# Fitting a minibinder to the open sheet of holo-[acyl-carrier-protein] synthase

How does a small protein grip a surface that is greasy across its face and polar along its edge? The site on this alphaproteobacterial holo-[acyl-carrier-protein] synthase is built largely of β-strands. Their isoleucines, methionine and phenylalanine offer nonpolar surface to bury, while exposed backbone groups need hydrogen-bond partners once water is pushed aside.

The target sequence: MNIIGTGIDIVDVKRIATILKKKNNFKKRIFSIHEIKQSKNKKKNYHFFAKRFAAKEAFSKALGVGISEGLNFNEIEVFNSSKGKPSIKIRGKSINVVKKVTKKKRIKIFLSLTDESKYAIAMVIIAML

The 63-residue starting binder: QEVSSEASLNSDDLEKIRKLLKLFDELVKAVEENDPEAVEEVVKKLKKVGPNVSINLRPLGFK

Co-folded model of the target and the binder:
């Protein structure tokens, strides 16, 4: 079996909205510059951020490591493919964290992402190739 | 001759991934319907399919 883990996380959108209103530095620590720029084109931008926060939490759970092991959430970037499918790209110093856990093997990341009126829900599956 | 190959997911791994994705859809529906018994049932199925499944649904009142 080459599946190393599966993470699922749910996020209360209202709680994300509250944190973002109070702490501008939180936004820059959690979201990449690209994600922040992309959010400016969204009518419901707290749902946009809540989904991305849930995806980053789900990725951390699937990998089995978090911030304490050097994983930076603004380096776990959610982006959309040309067909609109959400995907995850790892950037910066967090690449080294992922390489350590995966023993430098190539990985494939599967992301499922949705939101409702109250919640954002994400699942991440990580498989080694 | 050199043949370049990468380790890839076999058919059993792909089938498990498809099953996990289908169970995620069931989980989302259970959350939308506010059905805590359905949520618990889907979580149990998720944990049976994958060896290292980690789930946080605390905003729904689960422990």

The binder lays its second helix across the sheet and pairs a short strand, S54 to N56, with the backbone of target T6, I8 and I10. All structures and binding effects here come from computational prediction, and none from a laboratory measurement. Each candidate makes one swap in the parent sequence, the best design so far.

## The rim near the target's N-terminus

Binder P51, in the loop before the strand, only grazes target M1 and I3. Could P51→E give the binder a tighter hold? No, the predicted hold is looser, and proline stays. The glutamate rests against target I3 and makes a backbone hydrogen bond with T6. Those contacts do not explain the loss, though proline's rigidity may help shape the loop.

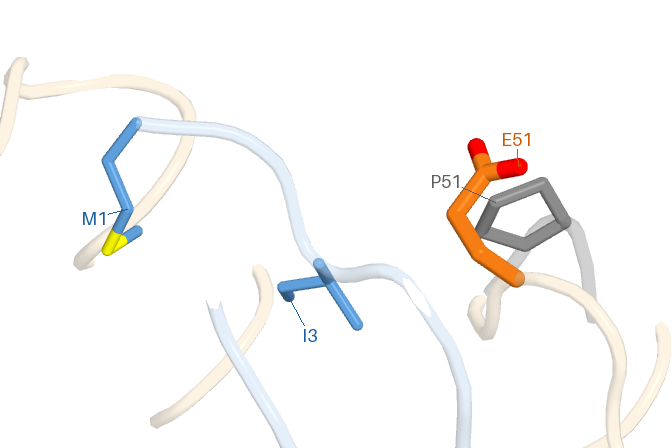
P51→E beside target M1 and I3, with the old side chain in gray, the new one in orange and target residues in blue. Throughout, dashed lines are the polar contacts of just the one model drawn; a bond that most other predictions lack is treated as absent in the text.

Binder S4, in the first helix, has no lasting contact with the target. Do we keep or toss S4→E? Either would do, since predicted binding is unaffected, and the parent sequence retains serine. The glutamate just brushes target K108, probably too lightly for the opposite charges to matter.

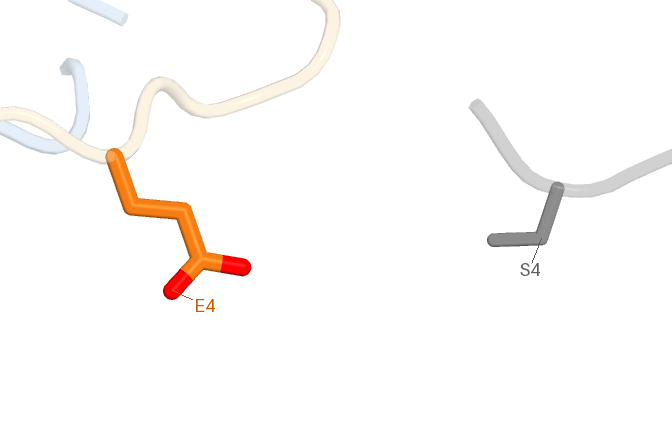
S4→E, with the old binder laid onto the new pose and no target residue close enough to draw.

## The second helix

Binder D13, early in the second helix, leans on target M1. Can the D13→S candidate out-bind the parent sequence? No, it is predicted to fall far short. Serine hydrogen-bonds to the M1 backbone, and binder V28 and V53 gain contacts with target I121 and T6, respectively. Nothing in these gains accounts for the large drop.

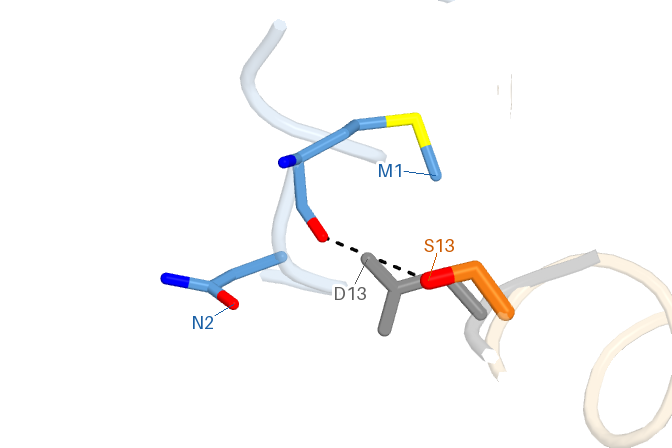
D13→S with target M1 and N2.

Two turns along, binder L21 sits against target M123. What is the verdict on L21→V? Detrimental, by prediction. Valine only skims target S112 and M123, and binder I17 loses touch with target I3. The shorter side chain seems to give up packing without offering anything in exchange.

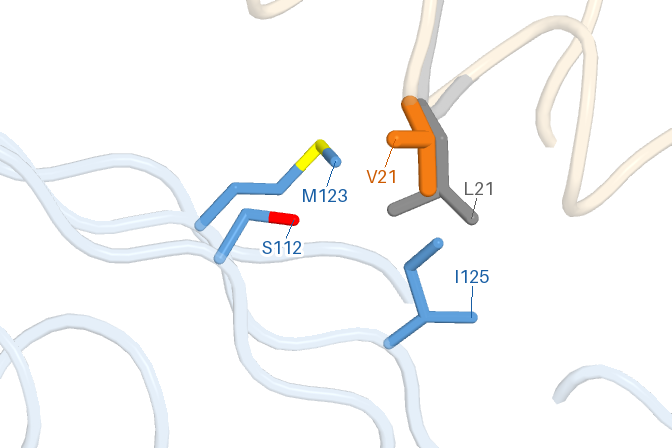
L21→V with target S112, M123 and I125.

Return to binder D13 and its contact with target M1. What is your call on D13→T: keep, cut or indifferent? Keep, because predicted binding improves, and T13 enters the parent sequence. Threonine hydrogen-bonds to the M1 backbone, but serine does too, so that bond cannot be the whole story. Threonine's extra methyl group may improve the local fit or hold the hydroxyl in a useful orientation.

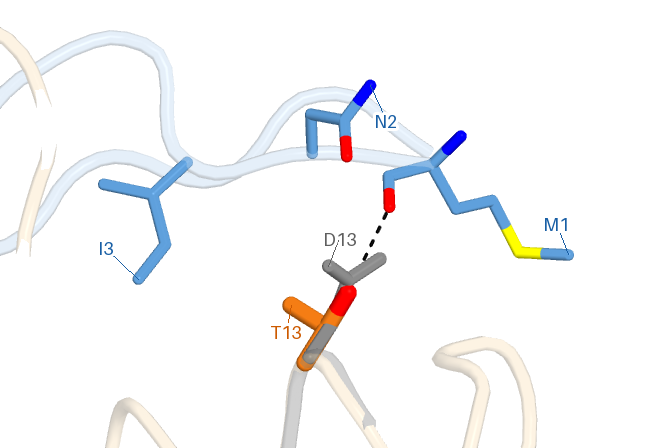
D13→T with target M1, N2 and I3.

## The outer loops

Binder P59, just past the strand, lies on target I10, and its backbone hydrogen-bonds to target Y119. Could P59→R tighten the hold? No, the modelled hold is far looser. Arginine forms salt bridges with target D9 and E57 but comes close to the positive target R15. Proline's contacts disappear, as does the hydrogen bond from binder N56 to target D9. The salt bridges apparently cannot repay the repulsion and the lost fit.

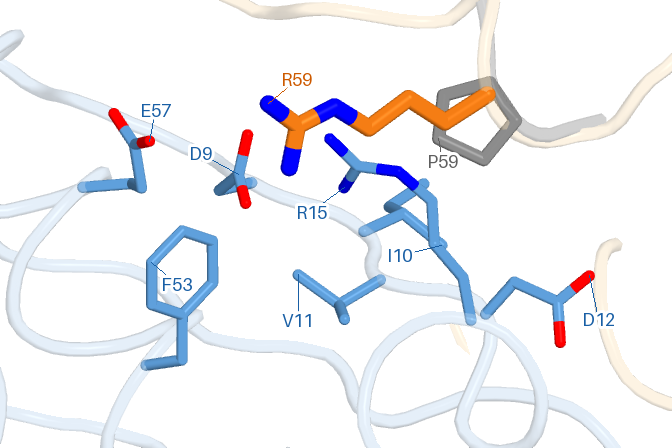
P59→R among target D9, I10, R15, E57 and their neighbors.

Binder L9, in the loop leading into the second helix, touches target L129. Is L9→Y one to keep or toss? Toss, as computed binding worsens. Tyrosine settles against target M1 and N2 and hydrogen-bonds to N2, while binder F24 picks up target I8. Trading a leucine-to-leucine contact for a more polar one near the chain's end may be a poor bargain.

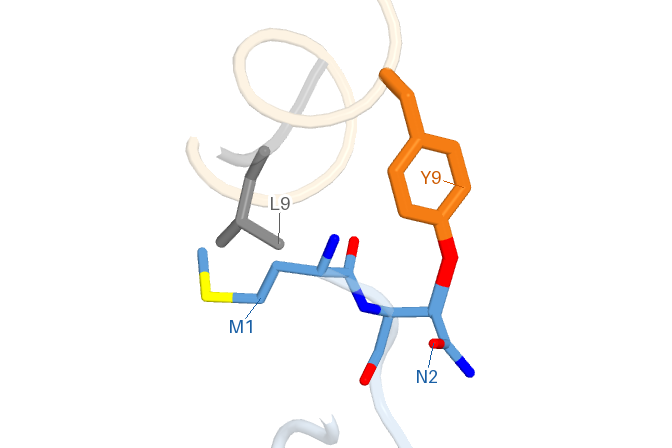
L9→Y with target M1 and N2, the old binder laid onto the new pose.

## The face and edge of the sheet

Binder F24, midway along the second helix, nestles among target S112, T114, I121, A122 and M123. Can F24→W out-bind the parent sequence? No, the prediction puts it far behind. Tryptophan retains all those neighbors and adds target L113, but binder L20 comes off target M123. The larger ring probably crowds the site and disturbs the packing beside it.

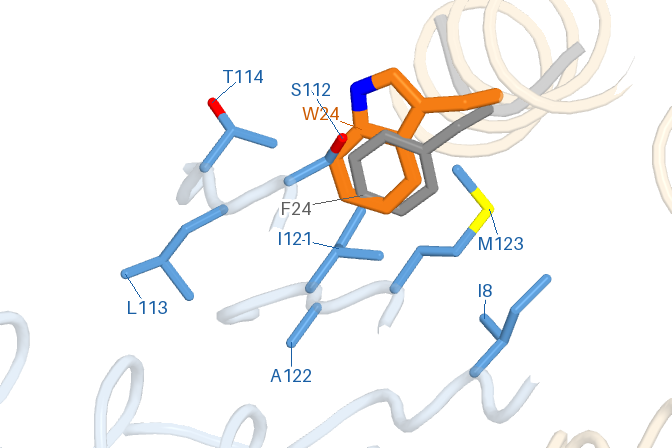
F24→W with target I8, S112, L113, T114, I121, A122 and M123.

Binder G50, in the loop before the strand, makes no steady contact. Your verdict on G50→D? Beneficial in the prediction, so D50 joins T13 in the parent sequence. Aspartate hydrogen-bonds to target T6, and binder V53 now rests on T6 as well. Meanwhile binder F24 leaves target T114, binder P51 leaves target I3, and binder N52 loses its bond to the backbone of target I4. Anchoring a flexible loop at T6 plausibly outweighs those losses.

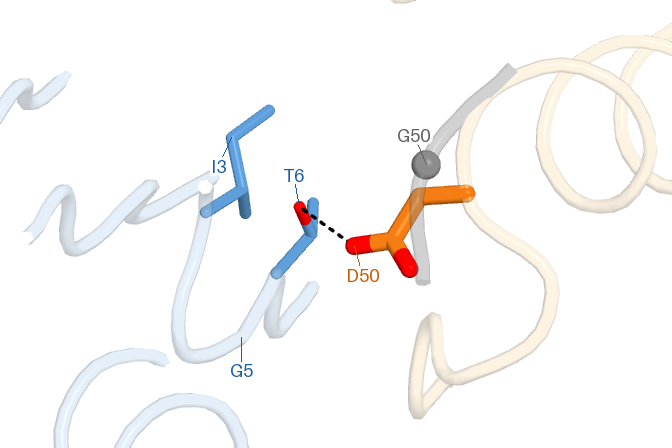
G50→D with target I3, G5 and T6.

## The first helix and the approach to the strand

In this new parent sequence, binder S4 still has no stable partner. Is S4→E now a keep, a cut or a matter of indifference? Indifference: predicted binding is flat, and serine remains. Glutamate finds no lasting contact either, which suggests that the position lies outside the working interface.

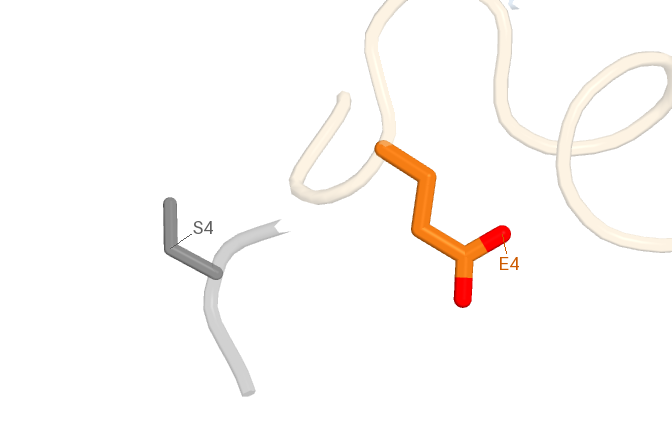
S4→E, with the old binder superimposed on the new pose and no target residue within drawing range.

Binder V53, immediately before the strand, rests on target T6. Could V53→A grip more tightly? No, the expected hold stays similar, and valine is retained. Alanine still reaches T6, so a methyl group may be enough here. Binder D50 and N56 gain hydrogen bonds to the backbone of target T6 and I8, respectively, and binder E32 meets target E116, all without a net benefit.

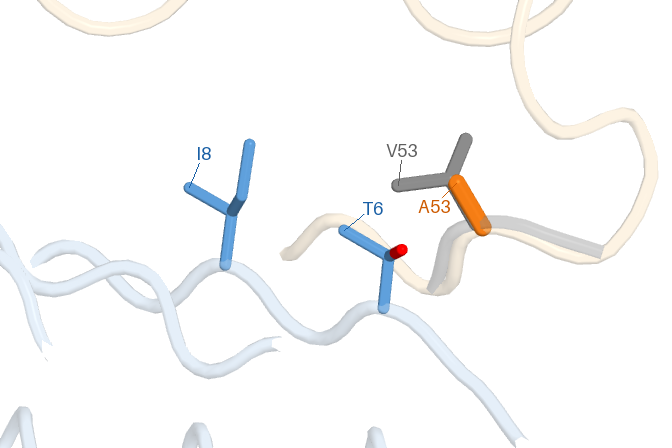
V53→A with target T6 and I8.

## The helix over target M123

Consider binder L21 again, lying against target M123. Keep or toss L21→D? Either, as modelled binding hardly moves, and leucine stays. Aspartate replaces the M123 contact with a hydrogen bond to target S112. That bond may supply the compensation valine lacks, so this position need not be nonpolar.

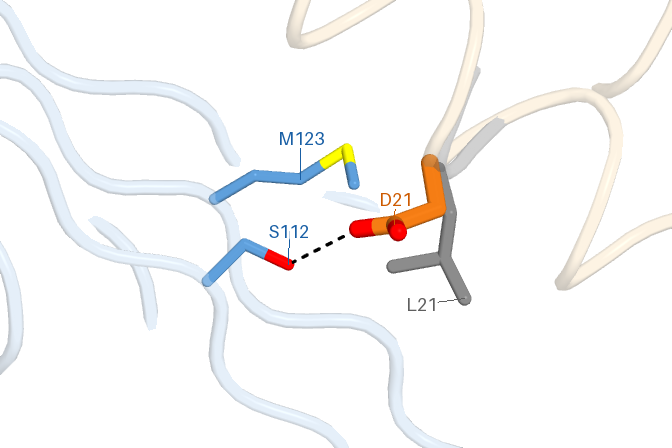
L21→D with target S112 and M123.

Its neighbor, binder L20, covers target M123 and I125. Can the L20→Y candidate beat the parent sequence? No, its predicted binding is much weaker. Tyrosine holds both contacts and extends to target T6, and binder F24 regains target T114, but binder D50 loses its hydrogen bond to T6. The long aromatic side chain likely intrudes where the loop anchors.

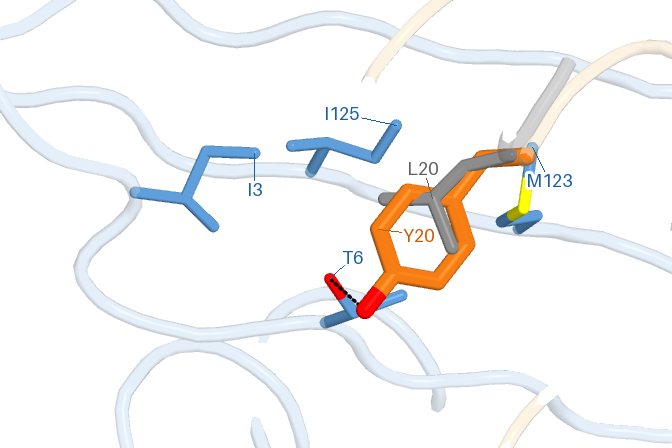
L20→Y with target I3, T6, M123 and I125.

Binder F24 now contacts target S112, I121, A122 and M123. How do you judge F24→T? Strongly detrimental, as computed. Threonine reaches only S112, binder L20 loses target M123, and binder L27 loses target I8. New contacts from binder L21 to target I125 and from binder E32 to target E116 do not rescue it. Taken with tryptophan, this suggests a site sized for phenylalanine, which one swap overfills and the other leaves partly empty.

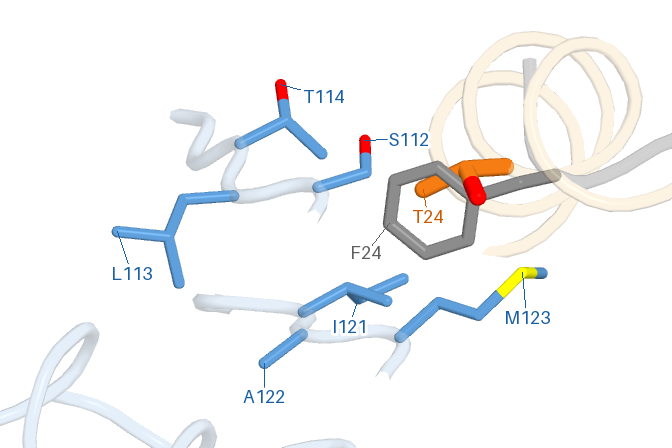
F24→T with target S112, L113, T114, I121, A122 and M123.

## The binder's N-terminal stretch

Binder E2, in the first helix, makes glancing contact with target K108. What call would you make on E2→N? Indifferent, with predicted binding level, and the swap is left behind. Asparagine has no steady contact, so the original charge pairing probably contributes little.

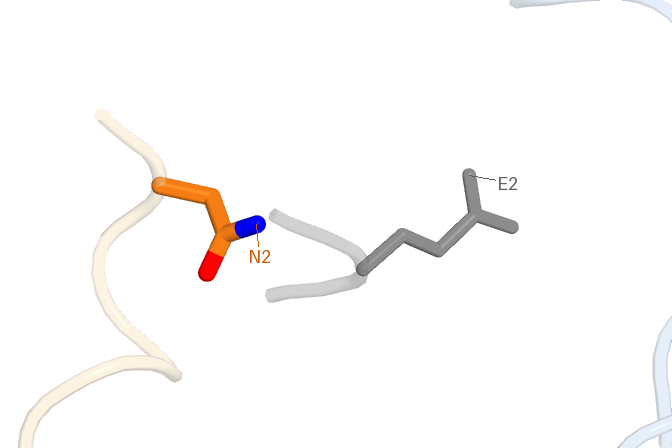
E2→N, with the old binder laid onto the new pose and no target residue near enough to show.

Binder D12, near the start of the second helix, has no consistent target partner. Could D12→E strengthen the hold? No, the computed hold is much the same, and aspartate stays. The longer side chain carries the same charge and still engages nothing, so the target presumably sees little difference.

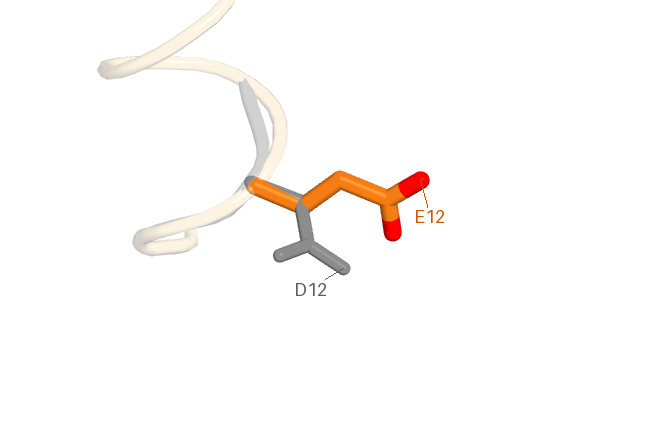
D12→E, with no target residue close enough to draw.

Binder N10, in the loop just before that helix, lightly brushes target M1. Would you keep or toss N10→H? Either, because predicted binding is unchanged, and the parent sequence keeps asparagine. Histidine sits more fully against M1, and binder L14 joins it there. Extra packing on a terminal residue, which may be mobile, seems to be worth little.

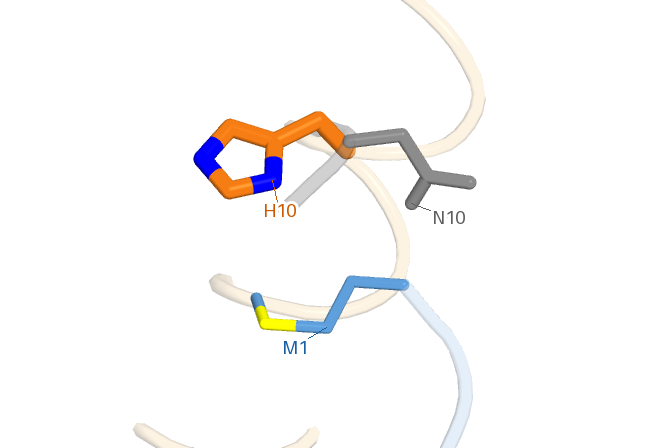
N10→H with target M1.

## The third helix and the far end of the second

Binder L46, in the third helix, presses on target I8. Can L46→M out-bind the parent sequence? No, the two tie in the prediction, and leucine remains. Methionine also touches I8, and binder D50 gains a hydrogen bond to the backbone of target T6. Two nonpolar side chains of similar size appear to do the same job.

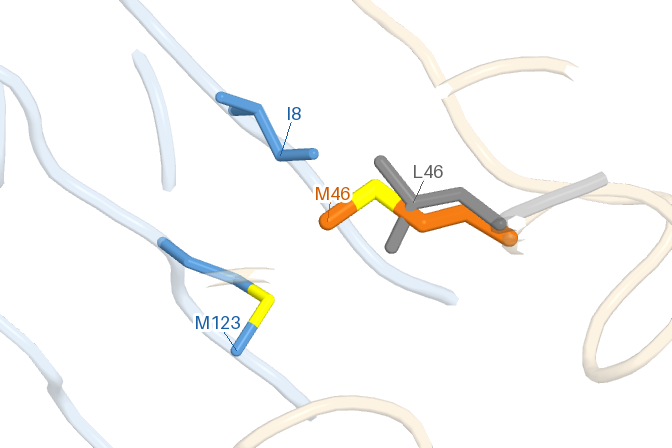
L46→M with target I8 and M123.

Binder E32, late in the second helix, only just reaches target S117. And the verdict on E32→N? Neutral for predicted binding, so it is not carried forward. Asparagine lies against S117 and hydrogen-bonds to it. At the rim of an interface, such a bond may merely replace one made with water.

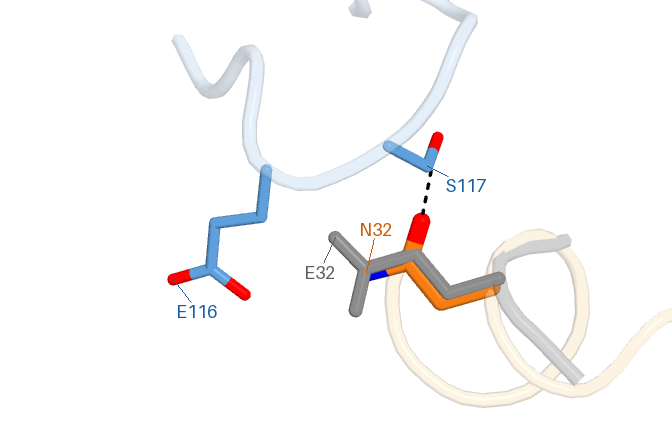
E32→N with target E116 and S117.

## The whole interface

The best design carries D13→T/G50→D. It is predicted to bind far better than the starting binder, and its interface is modelled with confidence.

Its sequence: QEVSSEASLNSDTLEKIRKLLKLFDELVKAVEENDPEAVEEVVKKLKKVDPNVSINLRPLGFK

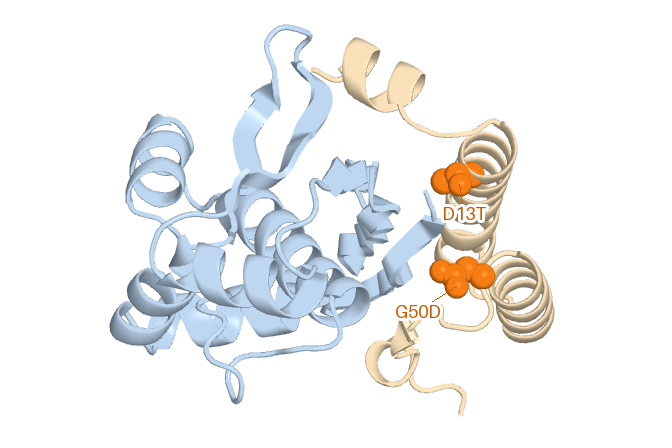
The final complex, with the target in pale blue, the binder in pale orange and the side chains that differ from the start as orange spheres.

So what does this target want? The predictions favor a nonpolar helix face fitted closely to the sheet. At its center are binder F24, against target S112, I121, A122 and M123, and binder L20, over target M123 and I125. Binder I17, L27, V28 and V31 extend that face, although no candidate tests them. There is some latitude nearby: binder position 21 accepts leucine or a hydrogen-bonding aspartate, and position 46 accepts leucine or methionine against target I8.

Around this core, the predictions favor threonine at binder position 13, bonded to the backbone of target M1, and aspartate at position 50, bonded to target T6 near the backbone pairing of binder S54. In the binder's loops they prefer leucine at 9 and proline at 51 and 59 to the alternatives tried.

In the binder, they argue against enlarging or shrinking F24, and against tyrosine at 9 or 20, serine at 13, valine at 21, glutamate at 51 and arginine at 59. Added contacts at the rim often leave predicted binding unchanged, so weigh each new hydrogen bond or salt bridge against whatever it displaces.